# A two-helix minibinder against ribosome-binding factor A

A phenylalanine in a loop of the target lay beneath both helices of the starting minibinder, with strand and helix surfaces extending beside it. The target was ribosome-binding factor A, or possibly one domain of it, from an unclassified Candidatus Omnitrophota bacterium. All structures and outcomes here were computed, and none came from a binding experiment.

Target sequence: MKRTDRVASQIMREVADIIQKEIKNPHLGFVTITSADVTPDLKLAKVYFSVLGDDQQKTDSHNALMHSGRFIRKQLAARLNMRYTPFLDFHIDASIEHVSKIDNILKKINDERKEDADID

Starting binder: SIKEERRAIYNRAMAEFREPYLKVNAKRRAALKEDPGEEGRKAKRRKVRRLWKQMQKLWGEFMKRRFGEIDELEAAQ

Structure prediction before any mutation:
Amino acid sequence: MKRTDRVASQIMREVADIIQKEIKNPHLGFVTITSADVTPDLKLAKVYFSVLGDDQQKTDSHNALMHSGRFIRKQLAARLNMRYTPFLDFHIDASIEHVSKIDNILKKINDERKEDADID
Amino acid sequence: SIKEERRAIYNRAMAEFREPYLKVNAKRRAALKEDPGEEGRKAKRRKVRRLWKQMQKLWGEFMKRRFGEIDELEAAQ
């Protein structure tokens, strides 16, 4: 694996563990870290996450992560063996949301077809 | 690719975790909206904390499965 891939994998694991063990916020929904990408200079990590819940829970969780960013980075620094800990930039994982949205659309279309067939 | 396999591991672990988690979280959200009155504040906090702990247990089980499988995948590389 390339160094950026190893660092990204480690960041994904450690940030997920930090969120699980160190953040005690009743308003934080279930936040899963789905992937991470690190810039070639290792100064920035894009951390992708998903939240199980409605749009308000997603907003609440994103805000909680943003407010906790310095704390999460501090905990990450203690876990990484790196001279410089990347800054963390949290992003909602659009690929998971996109798939769920398509699944809902297909289900809605199928339900409409079945309903139309039953009318007559 | 290892990225595709990590995603497949995530999807499998999530498939078992999703429904139980959403059920407990719906209860927690409803409890947060309750008006406890002056005498009920402590009981409301206890109920919300209990539901949060249930969610943390489910999350821990999900994490253990997901990263256990990722560890096996990466050790085989």

Each round made replacements in the parent, the best design up to that point, and was compared with it. The parent changed only where stated.

## Polar contacts along both helices

Round 1 made R7→H in helix 1, which was predicted to diminish binding. The arginine had formed a salt bridge with target D93 and rested against I96. Histidine is shorter and mostly neutral, so it probably could not replace that charge pair, though the variant's placement was too uncertain to tell.

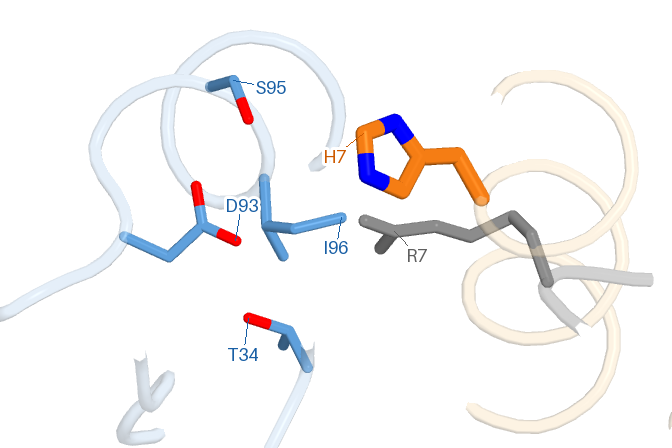
R7→H near target D93, S95 and I96, with the old side chain gray, the new one orange and target residues blue. The close-ups each come from a single predicted structure, whose polar contacts are dashed; only those that persist from model to model count as bonds in the text.

Round 2 combined Q56→N and F62→N in helix 2 and ranked far worse. Q56 had only grazed target Q20, while F62 had covered target F30 and T32. Losing the aromatic ring was a plausible cause, but the replacements were not separated and no reliable binding geometry emerged.

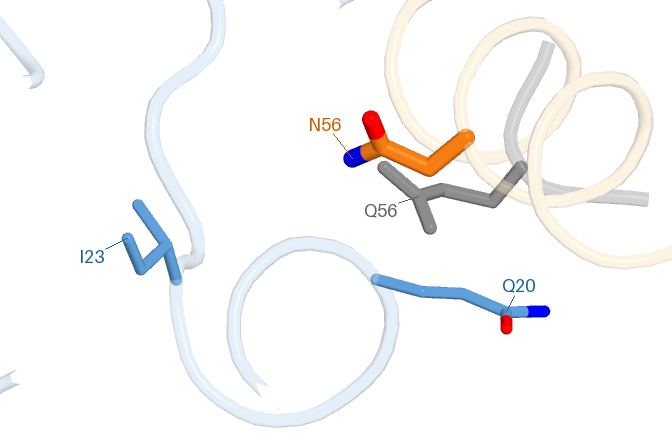
Q56→N near target Q20 and I23, with the variant laid onto the parent's pose.

In round 3, N25→Q with R66→K underperformed in silico. N25 had lain at the fringe of target L52 and Q57, and R66 had hydrogen-bonded to the backbone of target I33. Lysine keeps the charge but lacks arginine's reach and broad hydrogen-bonding head. With the variant's position unresolved, neither replacement could be singled out.

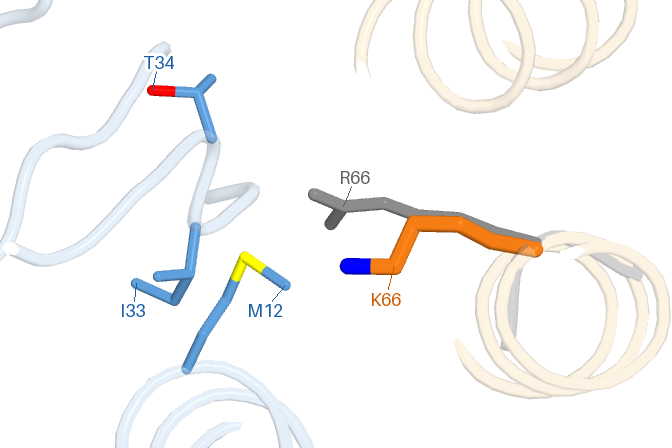
R66→K near target M12, I33 and T34, with the variant superposed on the parent's pose.

## The target's central loop and N terminus

R28→H, in round 4, was predicted to boost binding greatly and became the parent. This helix 1 arginine had hydrogen-bonded to the backbone of target P26, whereas the histidine made no lasting contact. Elsewhere, binder R66 gained a backbone hydrogen bond to target T34, binder E74 reached target M1, and binder M63 left target Q20. The binder may have settled differently, but the local contacts did not explain the gain.

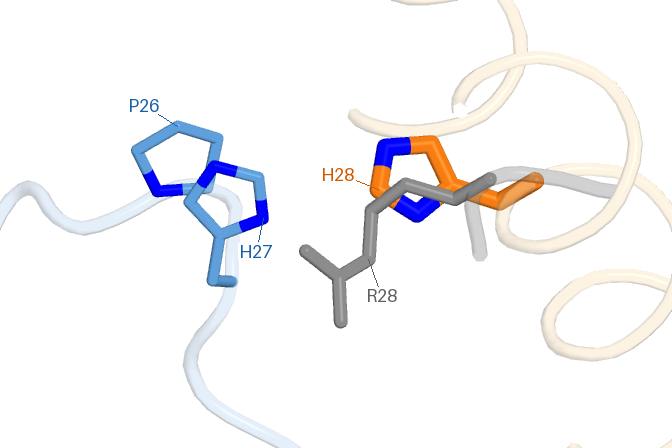
R28→H beside target P26 and H27.

Round 5 introduced I2→Y at the start of helix 1, and the variant was expected to be a stronger binder. Both side chains lay against target M1, and binder R6 now also met target M12. A broad ring may have cradled the flexible methionine better than a branched side chain. Y2 was carried forward.

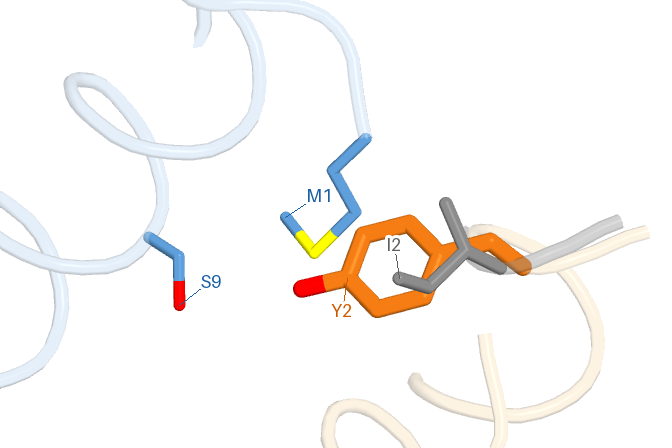
I2→Y beside target M1 and S9.

Round 6 tried W59→N in helix 2, which was predicted to destabilize the complex. The tryptophan had spanned target I19, Q20, G29 and F30, of which asparagine kept only F30. Binder F17 also lost target F30 and L52, although binder M14 and M63 picked up contacts. A small amide seemed unable to fill the space between the target's helix and loop.

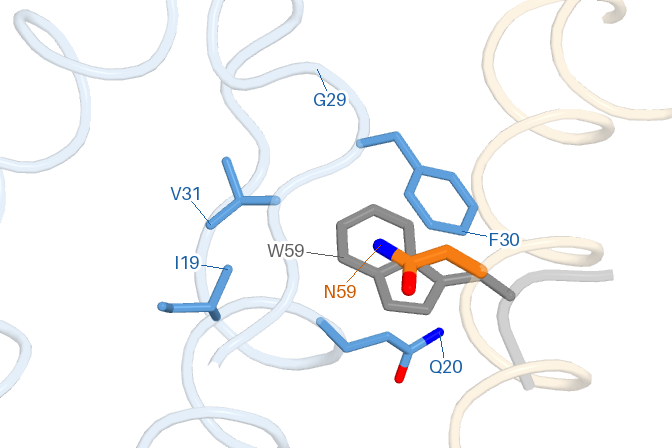
W59→N among target I19, Q20, G29, F30 and V31.

## The face of helix 1

The pair R7→F and Y21→D ranked far worse in round 7. In the parent, R7 had paired with target D93 and hydrogen-bonded to S95, while Y21 had leaned on target F30 and L52. One replacement removed a complementary charge and the other put a charge by a hydrophobic patch. Either could have hurt, and the variant had no trustworthy placement.

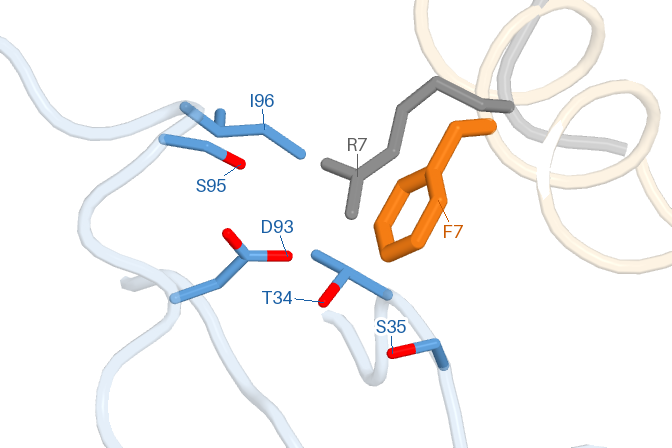
R7→F near target T34, D93, S95 and I96, with the variant overlaid on the parent's pose.

Round 8 made Y2→N, giving what was expected to be a much weaker binder. Asparagine did not maintain the contact with target M1, and the binder also lost the contacts of K3 with target D37, R6 with target M12 and F17 with target L52. Together with round 5, this suggested that position 2 benefited from a large nonpolar surface.

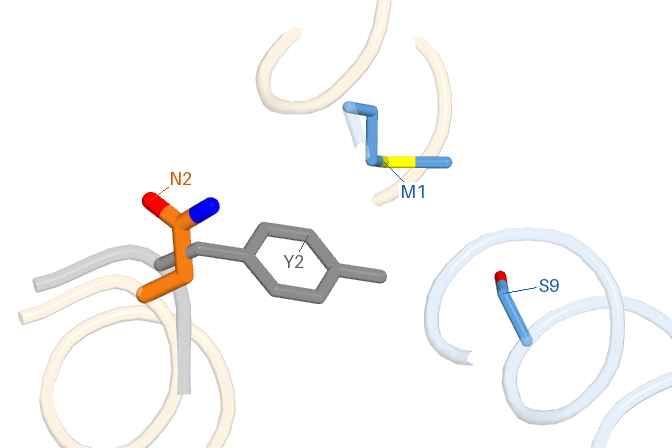
Y2→N beside target M1 and S9.

With K3→T, round 9 was predicted to diminish binding sharply. The lysine's salt bridge to target D37 disappeared, and threonine found no regular partner. Binder R6, F17 and W59 lost contacts as well, while Y2 and M14 gained some. Threonine is short, uncharged and less suited to helices, so both reach and local structure may have suffered.

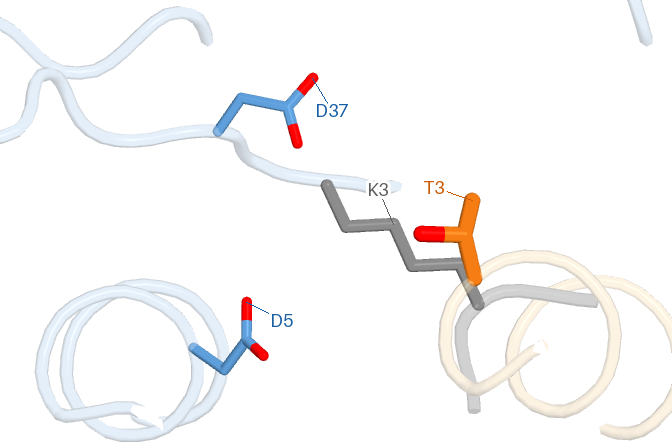
K3→T near target D5 and D37.

## Helix 2 along the target's helix and strand

Round 10 joined Q56→H with M63→N and outperformed the parent in silico, so both were kept. Where glutamine had just brushed target Q20, H56 formed hydrogen bonds with it that involved side-chain and backbone atoms. N63 withdrew from the close contact that methionine had made with target A16. Binder W59 extended to target L28 and V31, hydrogen-bonding to the V31 backbone, while binder F17 left target F30 and L52. The new hydrogen bonds may have helped, but the gain belonged to the pair.

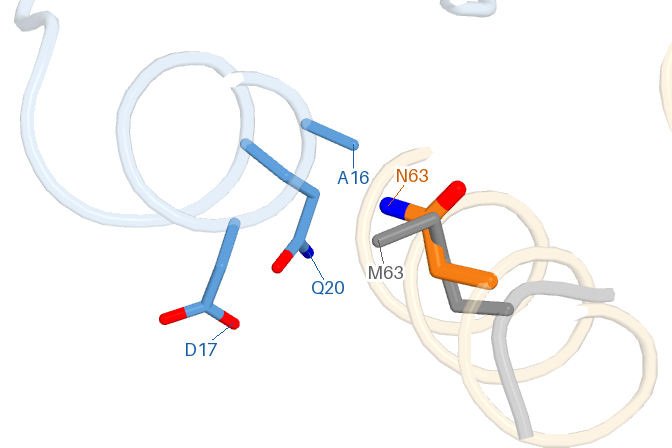
M63→N near target A16, D17 and Q20.

F62→Y, in round 11, ranked about level with the parent and was not adopted. Tyrosine kept the ring against target F30 and T32 and added a hydrogen bond to T32. Binder Y2, K3 and R6 meanwhile lost their contacts, which may have offset it. Their loss without a net penalty also cautioned against explaining rounds 8 and 9 by those contacts alone.

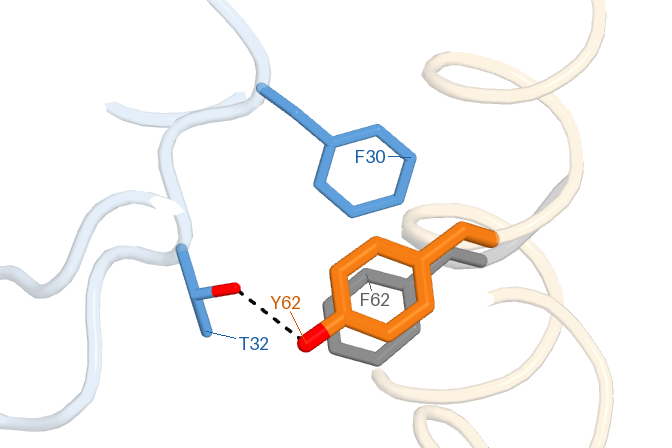
F62→Y against target F30 and T32.

Round 12 tested I70→L and left predicted binding essentially unchanged. Isoleucine had skimmed target M12 and R13, and leucine sat more firmly against R13. The contacts of binder K3 with target D37 and binder R6 with target M12 dropped out. This position appeared to accept either isomer, and I70 stayed.

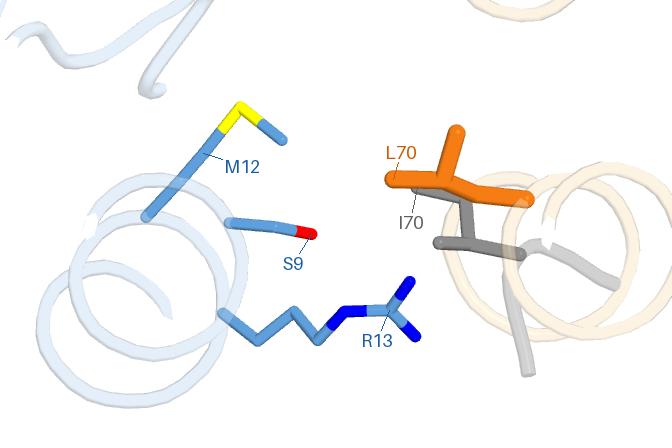
I70→L near target S9, M12 and R13.

In round 13, W59→D was expected to yield a weaker binder. Aspartate reached target Q20 and F30 but gave up I19, L28, G29 and V31, including the backbone hydrogen bond. As with asparagine, a short polar side chain seemed a poor substitute for an indole, which offers both a wide surface and a hydrogen-bond donor.

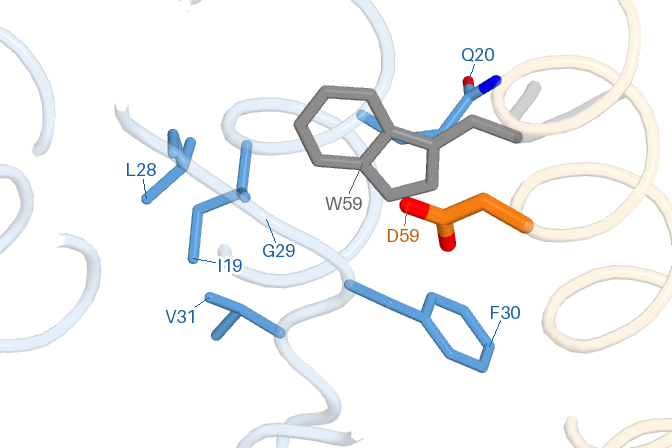
W59→D among target I19, Q20, L28, G29, F30 and V31.

The F62→L variant of round 14 underperformed in silico. Leucine held target F30 but not T32. Binder Y10 shifted its hydrogen bond from target T32 to S50, and binder R66 moved against T32 while losing its bond to the T34 backbone. The K3 salt bridge also went. Since tyrosine had been tolerated, a flat ring probably mattered beyond hydrophobicity alone.

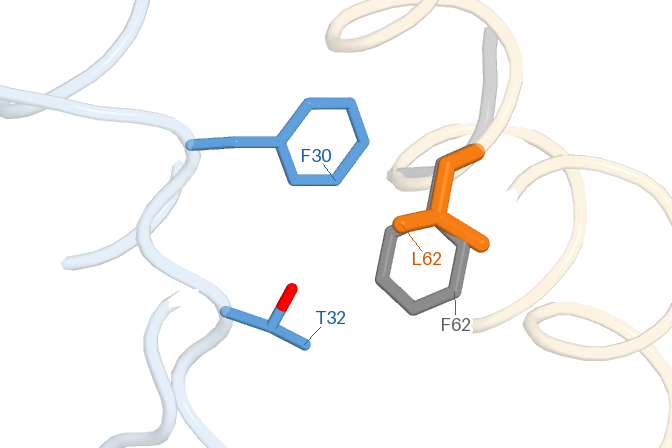
F62→L against target F30 and T32.

Round 15 made H56→L, a replacement predicted to destabilize the complex. The hydrogen bond from the binder's backbone to target Q20 survived, but those made by the imidazole did not, as leucine has no polar side-chain atoms. This supported a role for H56 in round 10, without showing what N63 contributed.

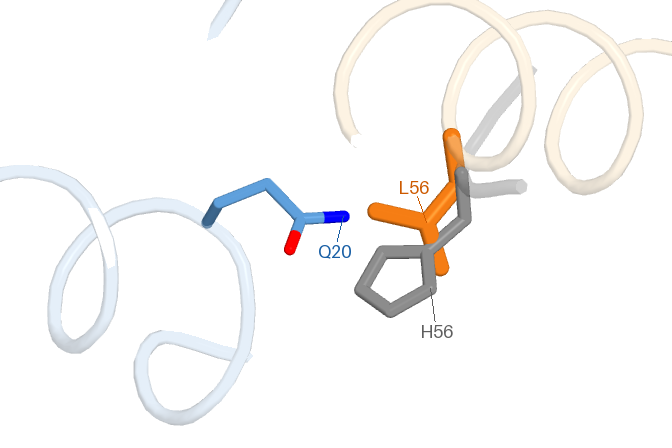
H56→L beside target Q20.

E74→W ranked worse in round 16. Tryptophan preserved the contact with target M1 and a hydrogen bond to S9, and it also reached the target's R6, but the salt bridge with target R13 was lost. Near these arginines, a negative charge appeared more useful than added bulk.

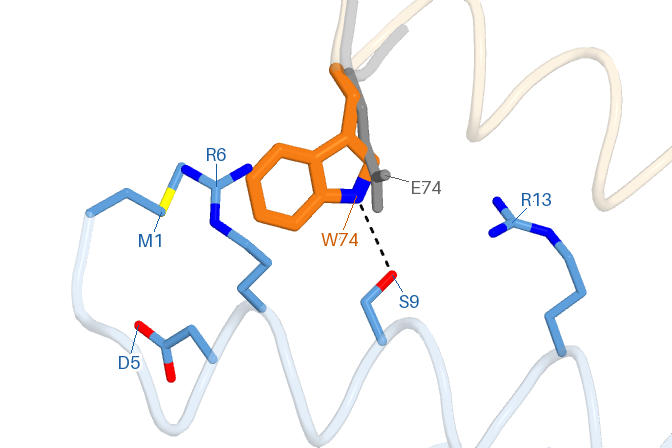
E74→W among target M1, D5, R6, S9 and R13.

## The loop around target L52

Round 17 tried L22→M in helix 1, with no appreciable change in predicted binding. Methionine retained the contact with target L52 and extended to G53. Either nonpolar side chain seemed adequate, and L22 remained.

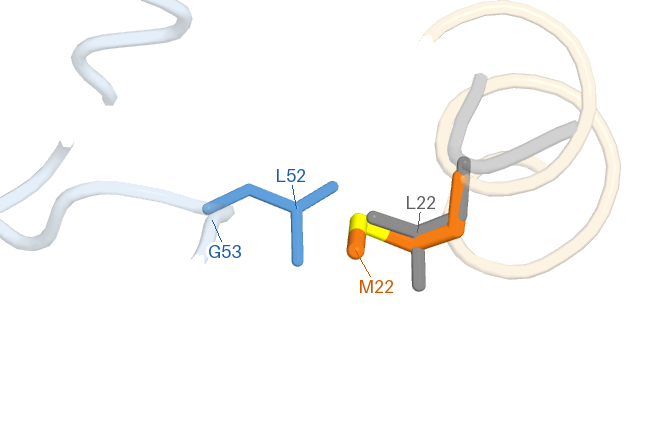
L22→M beside target L52 and G53.

## The interface as a whole

The best design was the parent from round 10, carrying I2→Y, R28→H, Q56→H and M63→N. It ranked far better than the start, and its interface was predicted with confidence.

Final binder: SYKEERRAIYNRAMAEFREPYLKVNAKHRAALKEDPGEEGRKAKRRKVRRLWKQMHKLWGEFNKRRFGEIDELEAAQ

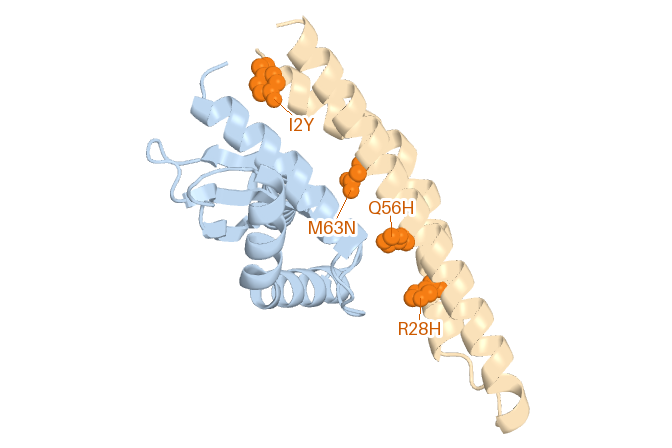
The final complex, with the target pale blue, the binder pale orange and side chains that differ from the start as orange spheres.

The predictions favored aromatic cover around target F30: tryptophan at binder position 59, reaching from target I19 to V31, and phenylalanine or tyrosine at 62, spanning target F30 and T32. Binder Y21 and a nonpolar residue at 22 covered target L52, while tyrosine was the preferred partner for target M1 at binder position 2. Binder Y10 and F67 also lined the interface but were never varied.

Around that core, the predictions favored histidine at binder position 56 for target Q20, lysine at 3 near target D37, and glutamate at 74 for target R13. Arginine was preferable to histidine at 7, although it made no steady contact in the final model, and the reverse held at 28. The models argued against small polar residues at binder positions 2 and 59, leucine at 56 or 62, and trading charge for bulk at 74.